# A nanobody interface with ribonuclease VapC

Target, ribonuclease VapC: MIAVDTSALMAIVLDEPEASACMAALETEDDLLISAGTVAELLIVAARRGVAEEVSALVDGLGFEIAPLTEGTARRIAEAYAQWGKGIHAAALNFGNCFAYELAKDRDCRLLYVGEDFSKTDIESAL

Starting nanobody (VHH): EVQLVESGGGLVQPGRSLTLSCAASGFTLSDYNMGWYRQAPGKQRELVAAIINDFLAYADSVKGRFTISRDNAKNSIYLQMNSLRPEDTALYYCAALDIRGGVIDMYWGQGTQVTVSS

In silico complex, binder last:
């Protein structure tokens, strides 16, 4: 079971250097989790890059469990920002990062991401 | 020069099958994300099936009926279309997604017509 950040799925669709490793990680896991907040961010980013249909088909084909945003989720996201957020901690999480971070913490699982956005937090990378 | 040439379209009865082919020249097809798209009269062009880093992805409307495949030796992709329905009637395009150089470009073929009618 792993949670997935926007950066990993965009890397796959855009064939960035980490694309093959990200696909391998996704294929290894029986359960793939994504926050509804991350899905919203992903589709917005994908539309701006002109790949919305391709990203949507990838997400649907991988069979994610989409975690809903509840009052409890919202409070834990705010707590994550207060702990790791930009202007507060060197990890400098932005708002979008906090959706993926909260899900990985709530489900006690690794996070699949690309880049440095989570590298100074306590989240274990799935790469 | 990059070229994509579709073939295999035609008129078929509902419930029948058809195989579309797309031959690529001027580039190595396996280096790109490849897809089949379709556009019905009065509608926007939509994704049908794609190969994204070797993962095969499908639109919900065609899952279980259509199969995308790749033959690297022939530098070609195919779309096997089974259990065809009248709503599958469209101009079908082969496309390659080029993301090199910081600008996302789609290379398109000219399209092949598929008509599903009694």
């Amino acid at each position: 079971m792993i949670a997935v950040d926007t950066s990993a799925l965009m890397a796959i669709v855009l064939d960035e250097p980490e694309a093959s490793a990200c696909m391998a990680a996704l294929e290894t896991e029986d359960d793939l989790l994504i926050s509804a907040g991350t899905v919203a961010e992903l589709l917005i980013v994908a539309a701006r890059r002109g790949v919305a249909e391709e990203v949507s088909a990838l997400v649907d084909g991988l069979g994610f469990e989409i975690a809903p945003l509840t009052e409890g989720t919202a409070r834990r996201i705010a707590e994550a920002y207060a702990q790791w957020g930009k202007g507060i901690h060197a990890a400098a999480l932005n708002f979008g990062n906090c959706f993926a971070y909260e899900l990985a913490k709530d489900r006690d699982c690794r996070l699949l991401y690309v880049g440095e956005d989570f590298s100074k937090t306590d989240i274990e990378s799935a790469l | 020069e990059v070229q994509l040439v579709e073939s295999g379209g035609g008129l078929v009865q509902p419930g029948r099958s058809l195989t579309l082919s797309c031959a690529a020249s001027g580039f190595t097809l396996s280096d790109y994300n490849m897809g089949w798209y379709r556009q019905a009269p009065g509608k926007q062009r939509e994704l049908v099936a794609a190969i994204i880093n070797d993962f095969l992805a499908y639109a919900d409307s065609v899952k279980g009926r259509f199969t995308i495949s790749r033959d690297n030796a022939k530098n070609s992709i195919y779309l096997q279309m089974n259990s065809l329905r009248p709503e599958d009637t469209a101009l079908y395009y082969c496309a390659a997604l080029d993301i090199r150089g910081g600008v996302i470009d789609m290379y398109w073929g000219q399209g092949t017509q598929v008509t599903v009618s009694s």

Residues are numbered sequentially along each chain, not by an antibody scheme. All structures and binding outcomes here are computed predictions, and none comes from an experiment.

The site on VapC is mostly helical. It combines nonpolar residues, including I12, V13, L14, M23, V51, L58 and L62, with the acidic D15, E27, E53, E54 and D60. In the starting model, the nanobody's CDR2 lies against target I12, V13, M23 and L58, while CDR3 reaches target L14, R49 and V51. Binder N33 in CDR1 hydrogen-bonds to the backbone of target V13, and framework residues Y37 and L47 bond to target E54 and E53, respectively.

## Nonpolar side chains of CDR3

Round 1 makes the mutation I104V in the starting nanobody, and predicted affinity increases greatly. The isoleucine rests against target R49 and V51, whereas valine, one carbon smaller, only grazes these residues and nearby L14 and G50. The smaller side chain may let the loop settle more easily, though lighter contact alone does not explain the gain. This variant becomes the running best.

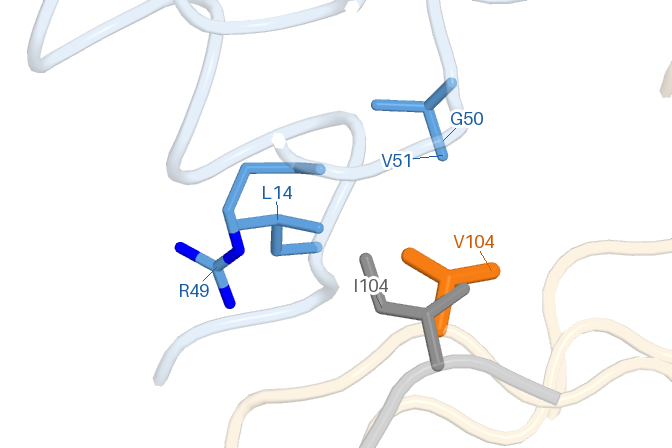
Binder mutation I104V beside target L14, R49, G50 and V51, with the old side chain in gray, the new one in orange and target residues in blue. These views use one predicted model apiece and draw its polar contacts as dashes; the description keeps to bonds found in a majority of the models.

With I99M in round 2, predicted affinity decreases sharply. Binder I99 sits against target L14 and D15, but with methionine there the nanobody has no reliable placement on the target. A flexible, unbranched chain may be a poor substitute for the compact shape of isoleucine. The running best keeps I99.

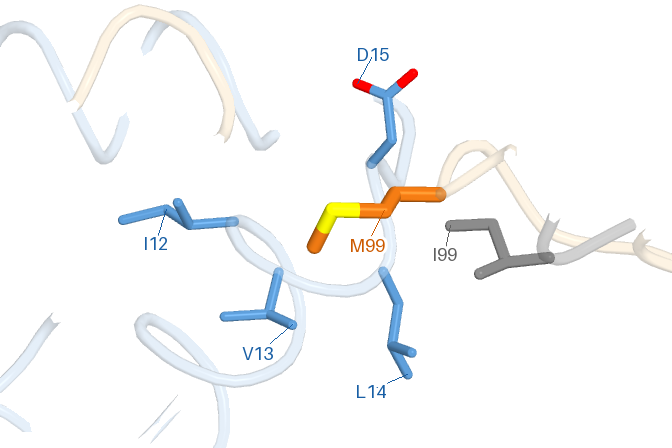
I99M near target V13, L14 and D15, with the variant overlaid on the earlier design's pose.

## CDR1 and position 55 of CDR2

Round 3 tries M34S/F55L, and predicted affinity decreases by a wide margin. Binder position 34 has no lasting contact with the target as either residue. Binder F55 lies on target M23, L58, G61 and L62, and leucine keeps most of this patch while also reaching I12 and E27. The nanobody shifts, however, gaining some packing elsewhere but losing the hydrogen bonds from its N33, Y37 and L47. Either the missing ring or altered support for CDR1 could be responsible, and neither mutation is kept.

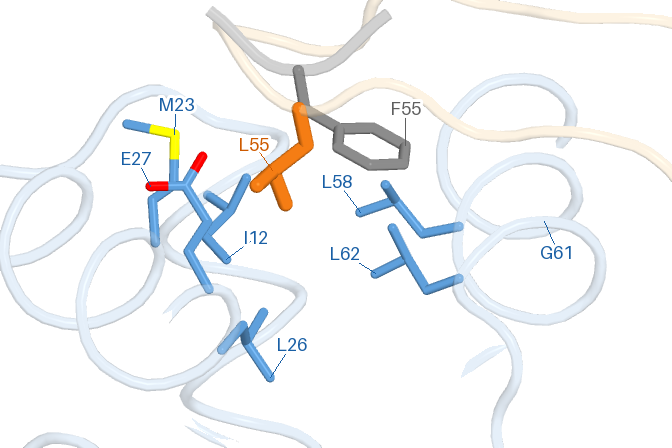
F55L among target I12, M23, E27, L58 and L62.

N33G, in round 4, brings a large decrease in predicted affinity. Glycine has no side chain to replace the asparagine's hydrogen bond to the backbone of target V13, and the modelled complex becomes uncertain. That bond probably helps position CDR1, although glycine may also loosen the loop. Binder N33 stays.

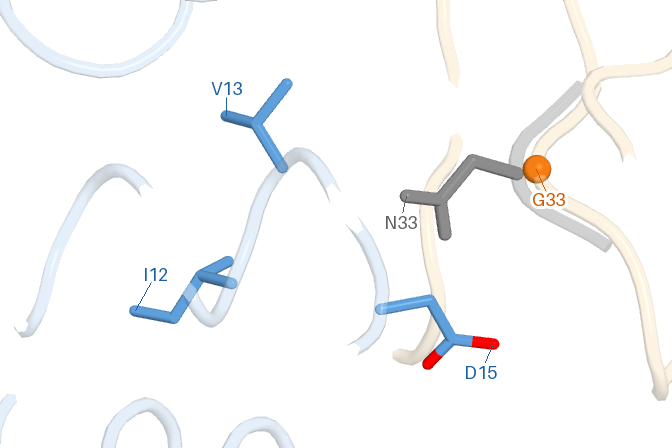
N33G beside target I12, V13 and D15, with the variant placed on the earlier design's pose.

In round 5 the mutation is F55H, and predicted affinity decreases steeply. Phenylalanine covers the nonpolar patch around target M23, L58 and L62, while the histidine variant cannot be placed with confidence. Histidine is also aromatic, but its smaller, more polar ring seems ill suited to this surface. The running best is unchanged.

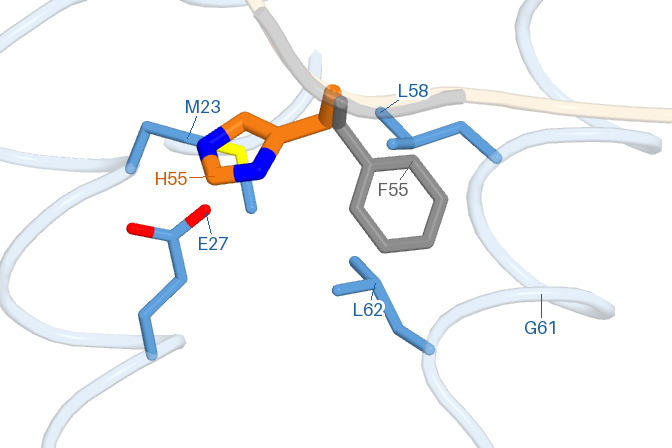
F55H near target M23, L58, G61 and L62, superimposed on the earlier design's pose.

## CDR3 and the ring at position 55

Round 6 introduces I99L, for which predicted affinity decreases greatly. The isoleucine's contact with target L14 and D15 gives way to a complex with no dependable arrangement. Leucine matches isoleucine in size and greasiness, so this result and the methionine one suggest that branching close to the backbone matters here. Binder I99 is retained.

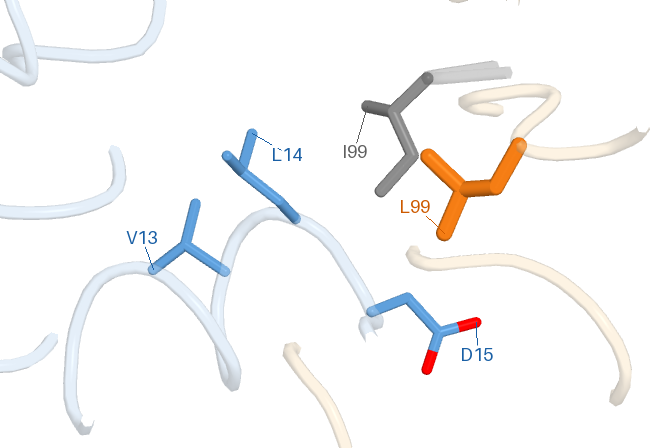
I99L next to target V13, L14 and D15, with the variant overlaid on the earlier design's pose.

With M106R in round 7, predicted affinity increases sharply. Methionine only brushes target E54, whereas arginine forms a salt bridge with it and hydrogen-bonds to the backbone of target G50. Binder V104 also gains a backbone-to-backbone hydrogen bond with target R49. A long, positive side chain appears to complement the acid and secure this stretch of CDR3. The running best now carries I104V/M106R.

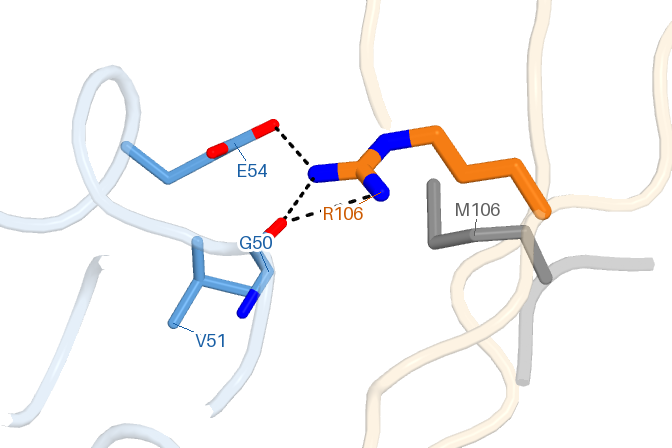
M106R with target G50, V51 and E54.

F55Y, in round 8, leaves predicted affinity about the same. Tyrosine preserves the ring's contact with target M23, L58 and L62 and adds hydrogen bonds to the backbone of G61 and L62, while binder Y37 loses its packing against target E54. The new bonds may only repay the cost of taking the hydroxyl out of water. The running best keeps F55.

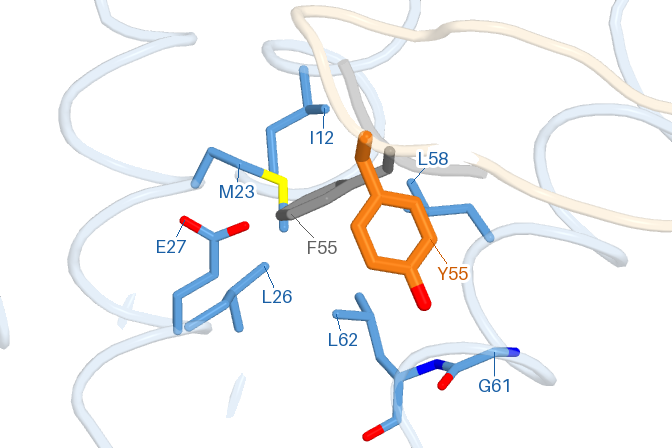
F55Y against target M23, L58, G61 and L62.

Round 9 tests L97M/R106D, and the decrease in predicted affinity is large. Beforehand, binder L97 lightly touches target V51 and E54, and binder R106 bonds to target G50 and E54. Afterwards, no trustworthy binding geometry emerges. Aspartate would put a negative charge near target E54, a plausible cause, but its effect cannot be separated from that of L97M. Both mutations are dropped.

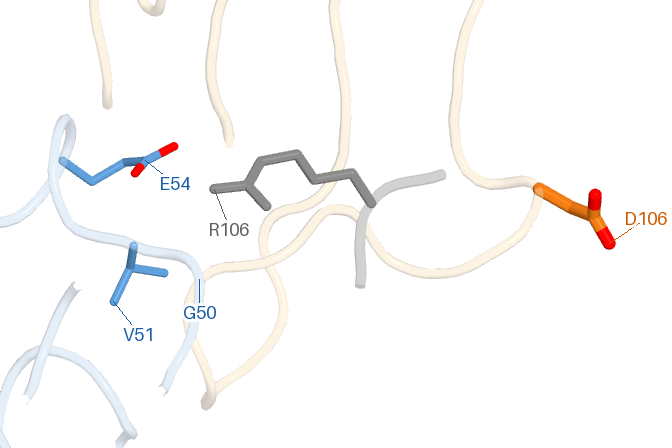
R106D near target G50, V51 and E54, with the variant set on the earlier design's pose.

## CDR2 along the target helices

When round 10 makes I52S, predicted affinity decreases heavily. Binder I52 nestles against target V13 and E54. Serine holds no consistent contact, and the nanobody adopts a different pose, which suggests that nonpolar bulk here helps seat CDR2. Isoleucine remains in the running best.

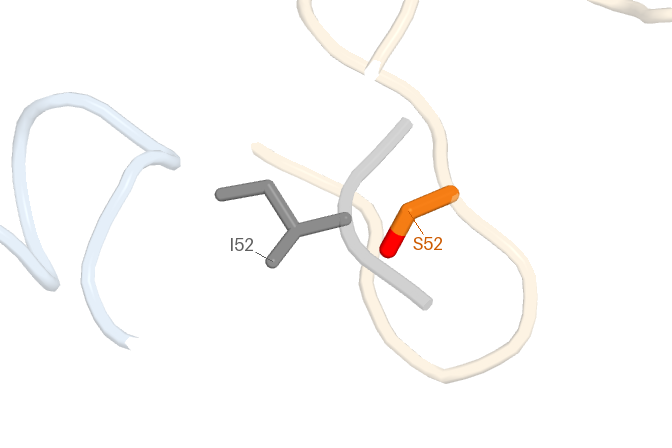
I52S with the old binder overlaid on the new pose, where no target residue is close enough to be drawn.

Round 11 makes the pair F55V/A57L, and predicted affinity decreases. Of the patch that phenylalanine covers, valine reaches only target M23. The new leucine meets target E54 and L58, where the binder's alanine had touched the target's own A57. Binder N33 loses its hydrogen bond to target V13, and binder Y37 its packing on target E54. Moving bulk from position 55 to 57 seems to fit less well, though neither mutation is tested alone. The pair is not carried forward.

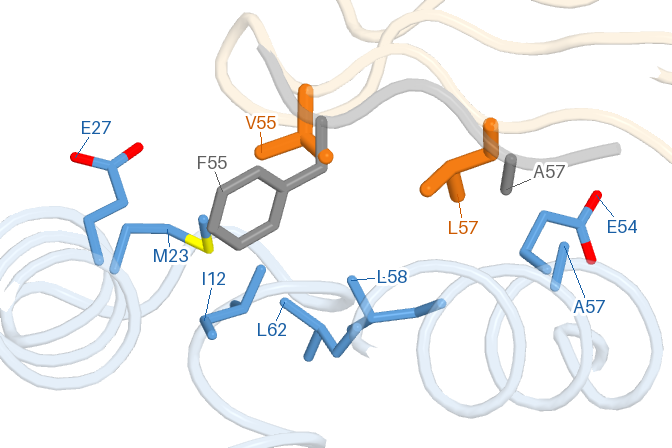
F55V/A57L among target M23, E54, A57, L58 and L62.

After I52V in round 12, predicted affinity is essentially unchanged. Valine still touches target V13 but no longer E54, against which binder L97 now rests. Set beside the serine result, this suggests that a branched, nonpolar side chain matters more than its exact length. The running best stays with I52.

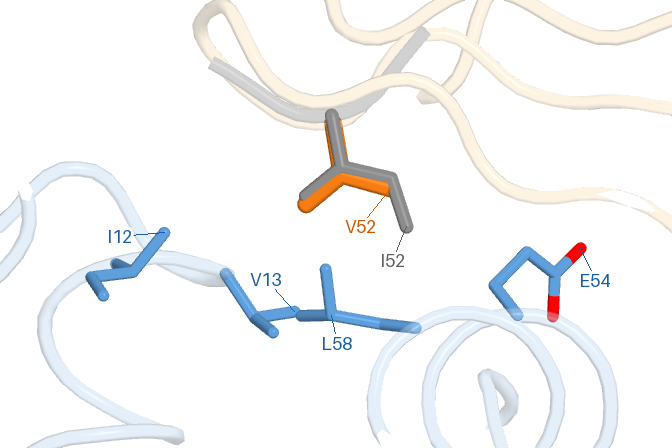
I52V beside target I12, V13, E54 and L58.

Round 13 brings Y58F, and predicted affinity holds roughly steady. Either ring only skims target A57, so the hydroxyl appears to contribute little to the interface. Binder L97 again picks up contact with target E54, without evident benefit. The mutation is not adopted.

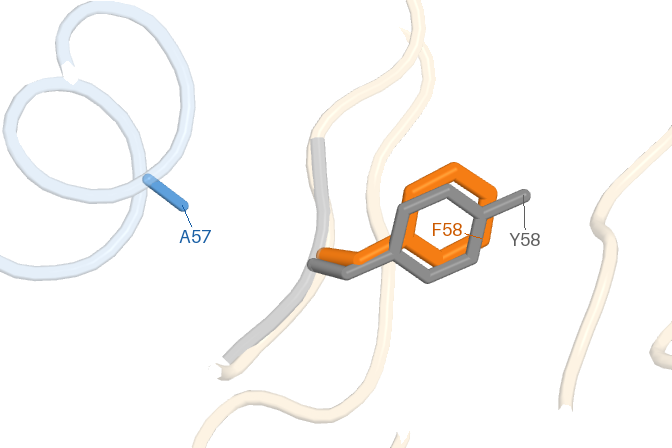
Y58F next to target A57.

With N53Q/D54R in round 14, predicted affinity increases. Glutamine keeps the asparagine's hydrogen bonds to target D15 and the I12 backbone, and adds packing against target I12 and M23. Binder D54 has no stable partner on the target, but arginine lies along target M23 and E27 and forms a salt bridge with the latter. Longer reach and complementary charge may both help, and their shares are unknown. Both mutations join the running best.

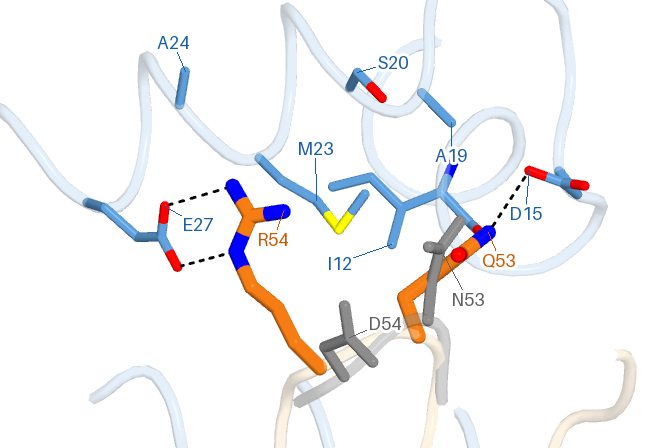
N53Q/D54R with target I12, D15, M23 and E27.

Round 15 applies F55L/A57Y, and predicted affinity decreases greatly. In the running best, binder F55 spans target I12, M23, L26, E27, L58 and L62, of which leucine retains only M23 and L62. Tyrosine, despite its size, touches just target A57, as alanine does. Binder Y37 and L47 lose their packing on target E54. Binder L97 gains contact with target V51, and the like-charged D60 residues of the two chains separate, but apparently this does not compensate. Either mutation could contribute, and neither is kept.

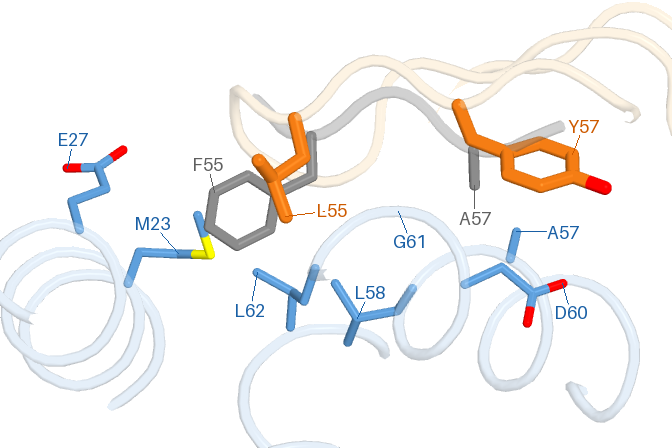
F55L/A57Y near target M23, A57, L58, D60 and L62.

## The assembled interface

The overall best design is the round 14 variant, which carries N53Q/D54R/I104V/M106R. Its predicted affinity is far higher than that of the starting nanobody, and its interface is modelled with confidence.

Its sequence: EVQLVESGGGLVQPGRSLTLSCAASGFTLSDYNMGWYRQAPGKQRELVAAIIQRFLAYADSVKGRFTISRDNAKNSIYLQMNSLRPEDTALYYCAALDIRGGVVDRYWGQGTQVTVSS

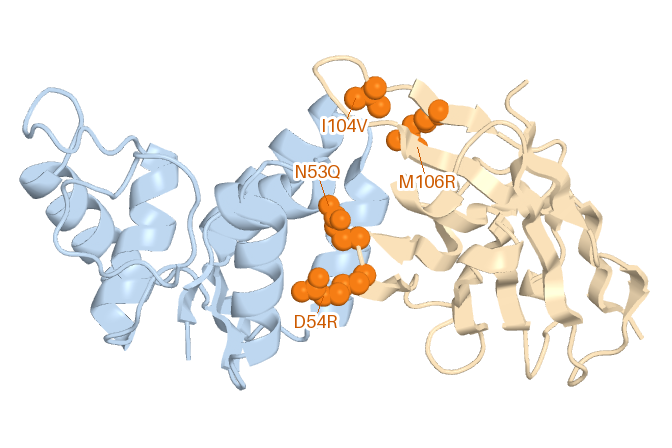
The whole final complex, with the target in pale blue, the binder in pale orange and the side chains that differ from the start as orange spheres.

## What VapC wants from a binder

The predictions favor a large, mostly nonpolar aromatic ring at binder position 55, over target M23, L58 and L62. Phenylalanine and tyrosine serve about equally. Histidine fares much worse, and designs with leucine or valine also lose ground, although each carries a second mutation.

At the other nonpolar contacts, shape appears to count. The models favor isoleucine or valine at binder position 52 against target V13, isoleucine over leucine or methionine at position 99 beside target L14, and valine over isoleucine at position 104.

Near the target's acids, they favor long, positive side chains. The clearest case is binder R106 facing target E54. Binder R54 facing target E27 is favored in combination with Q53, whose amide bonds to target I12 and D15. Hydrogen bonds from binder N33 to the target V13 backbone, from Y37 to target E54 and from the L47 backbone to target E53 complete the modelled interface.

The predictions argue against glycine at binder position 33, serine at 52, and giving up the ring at 55 while enlarging 57. Aspartate at 106, seen only alongside L97M, is also likely to be a poor match for this acidic site.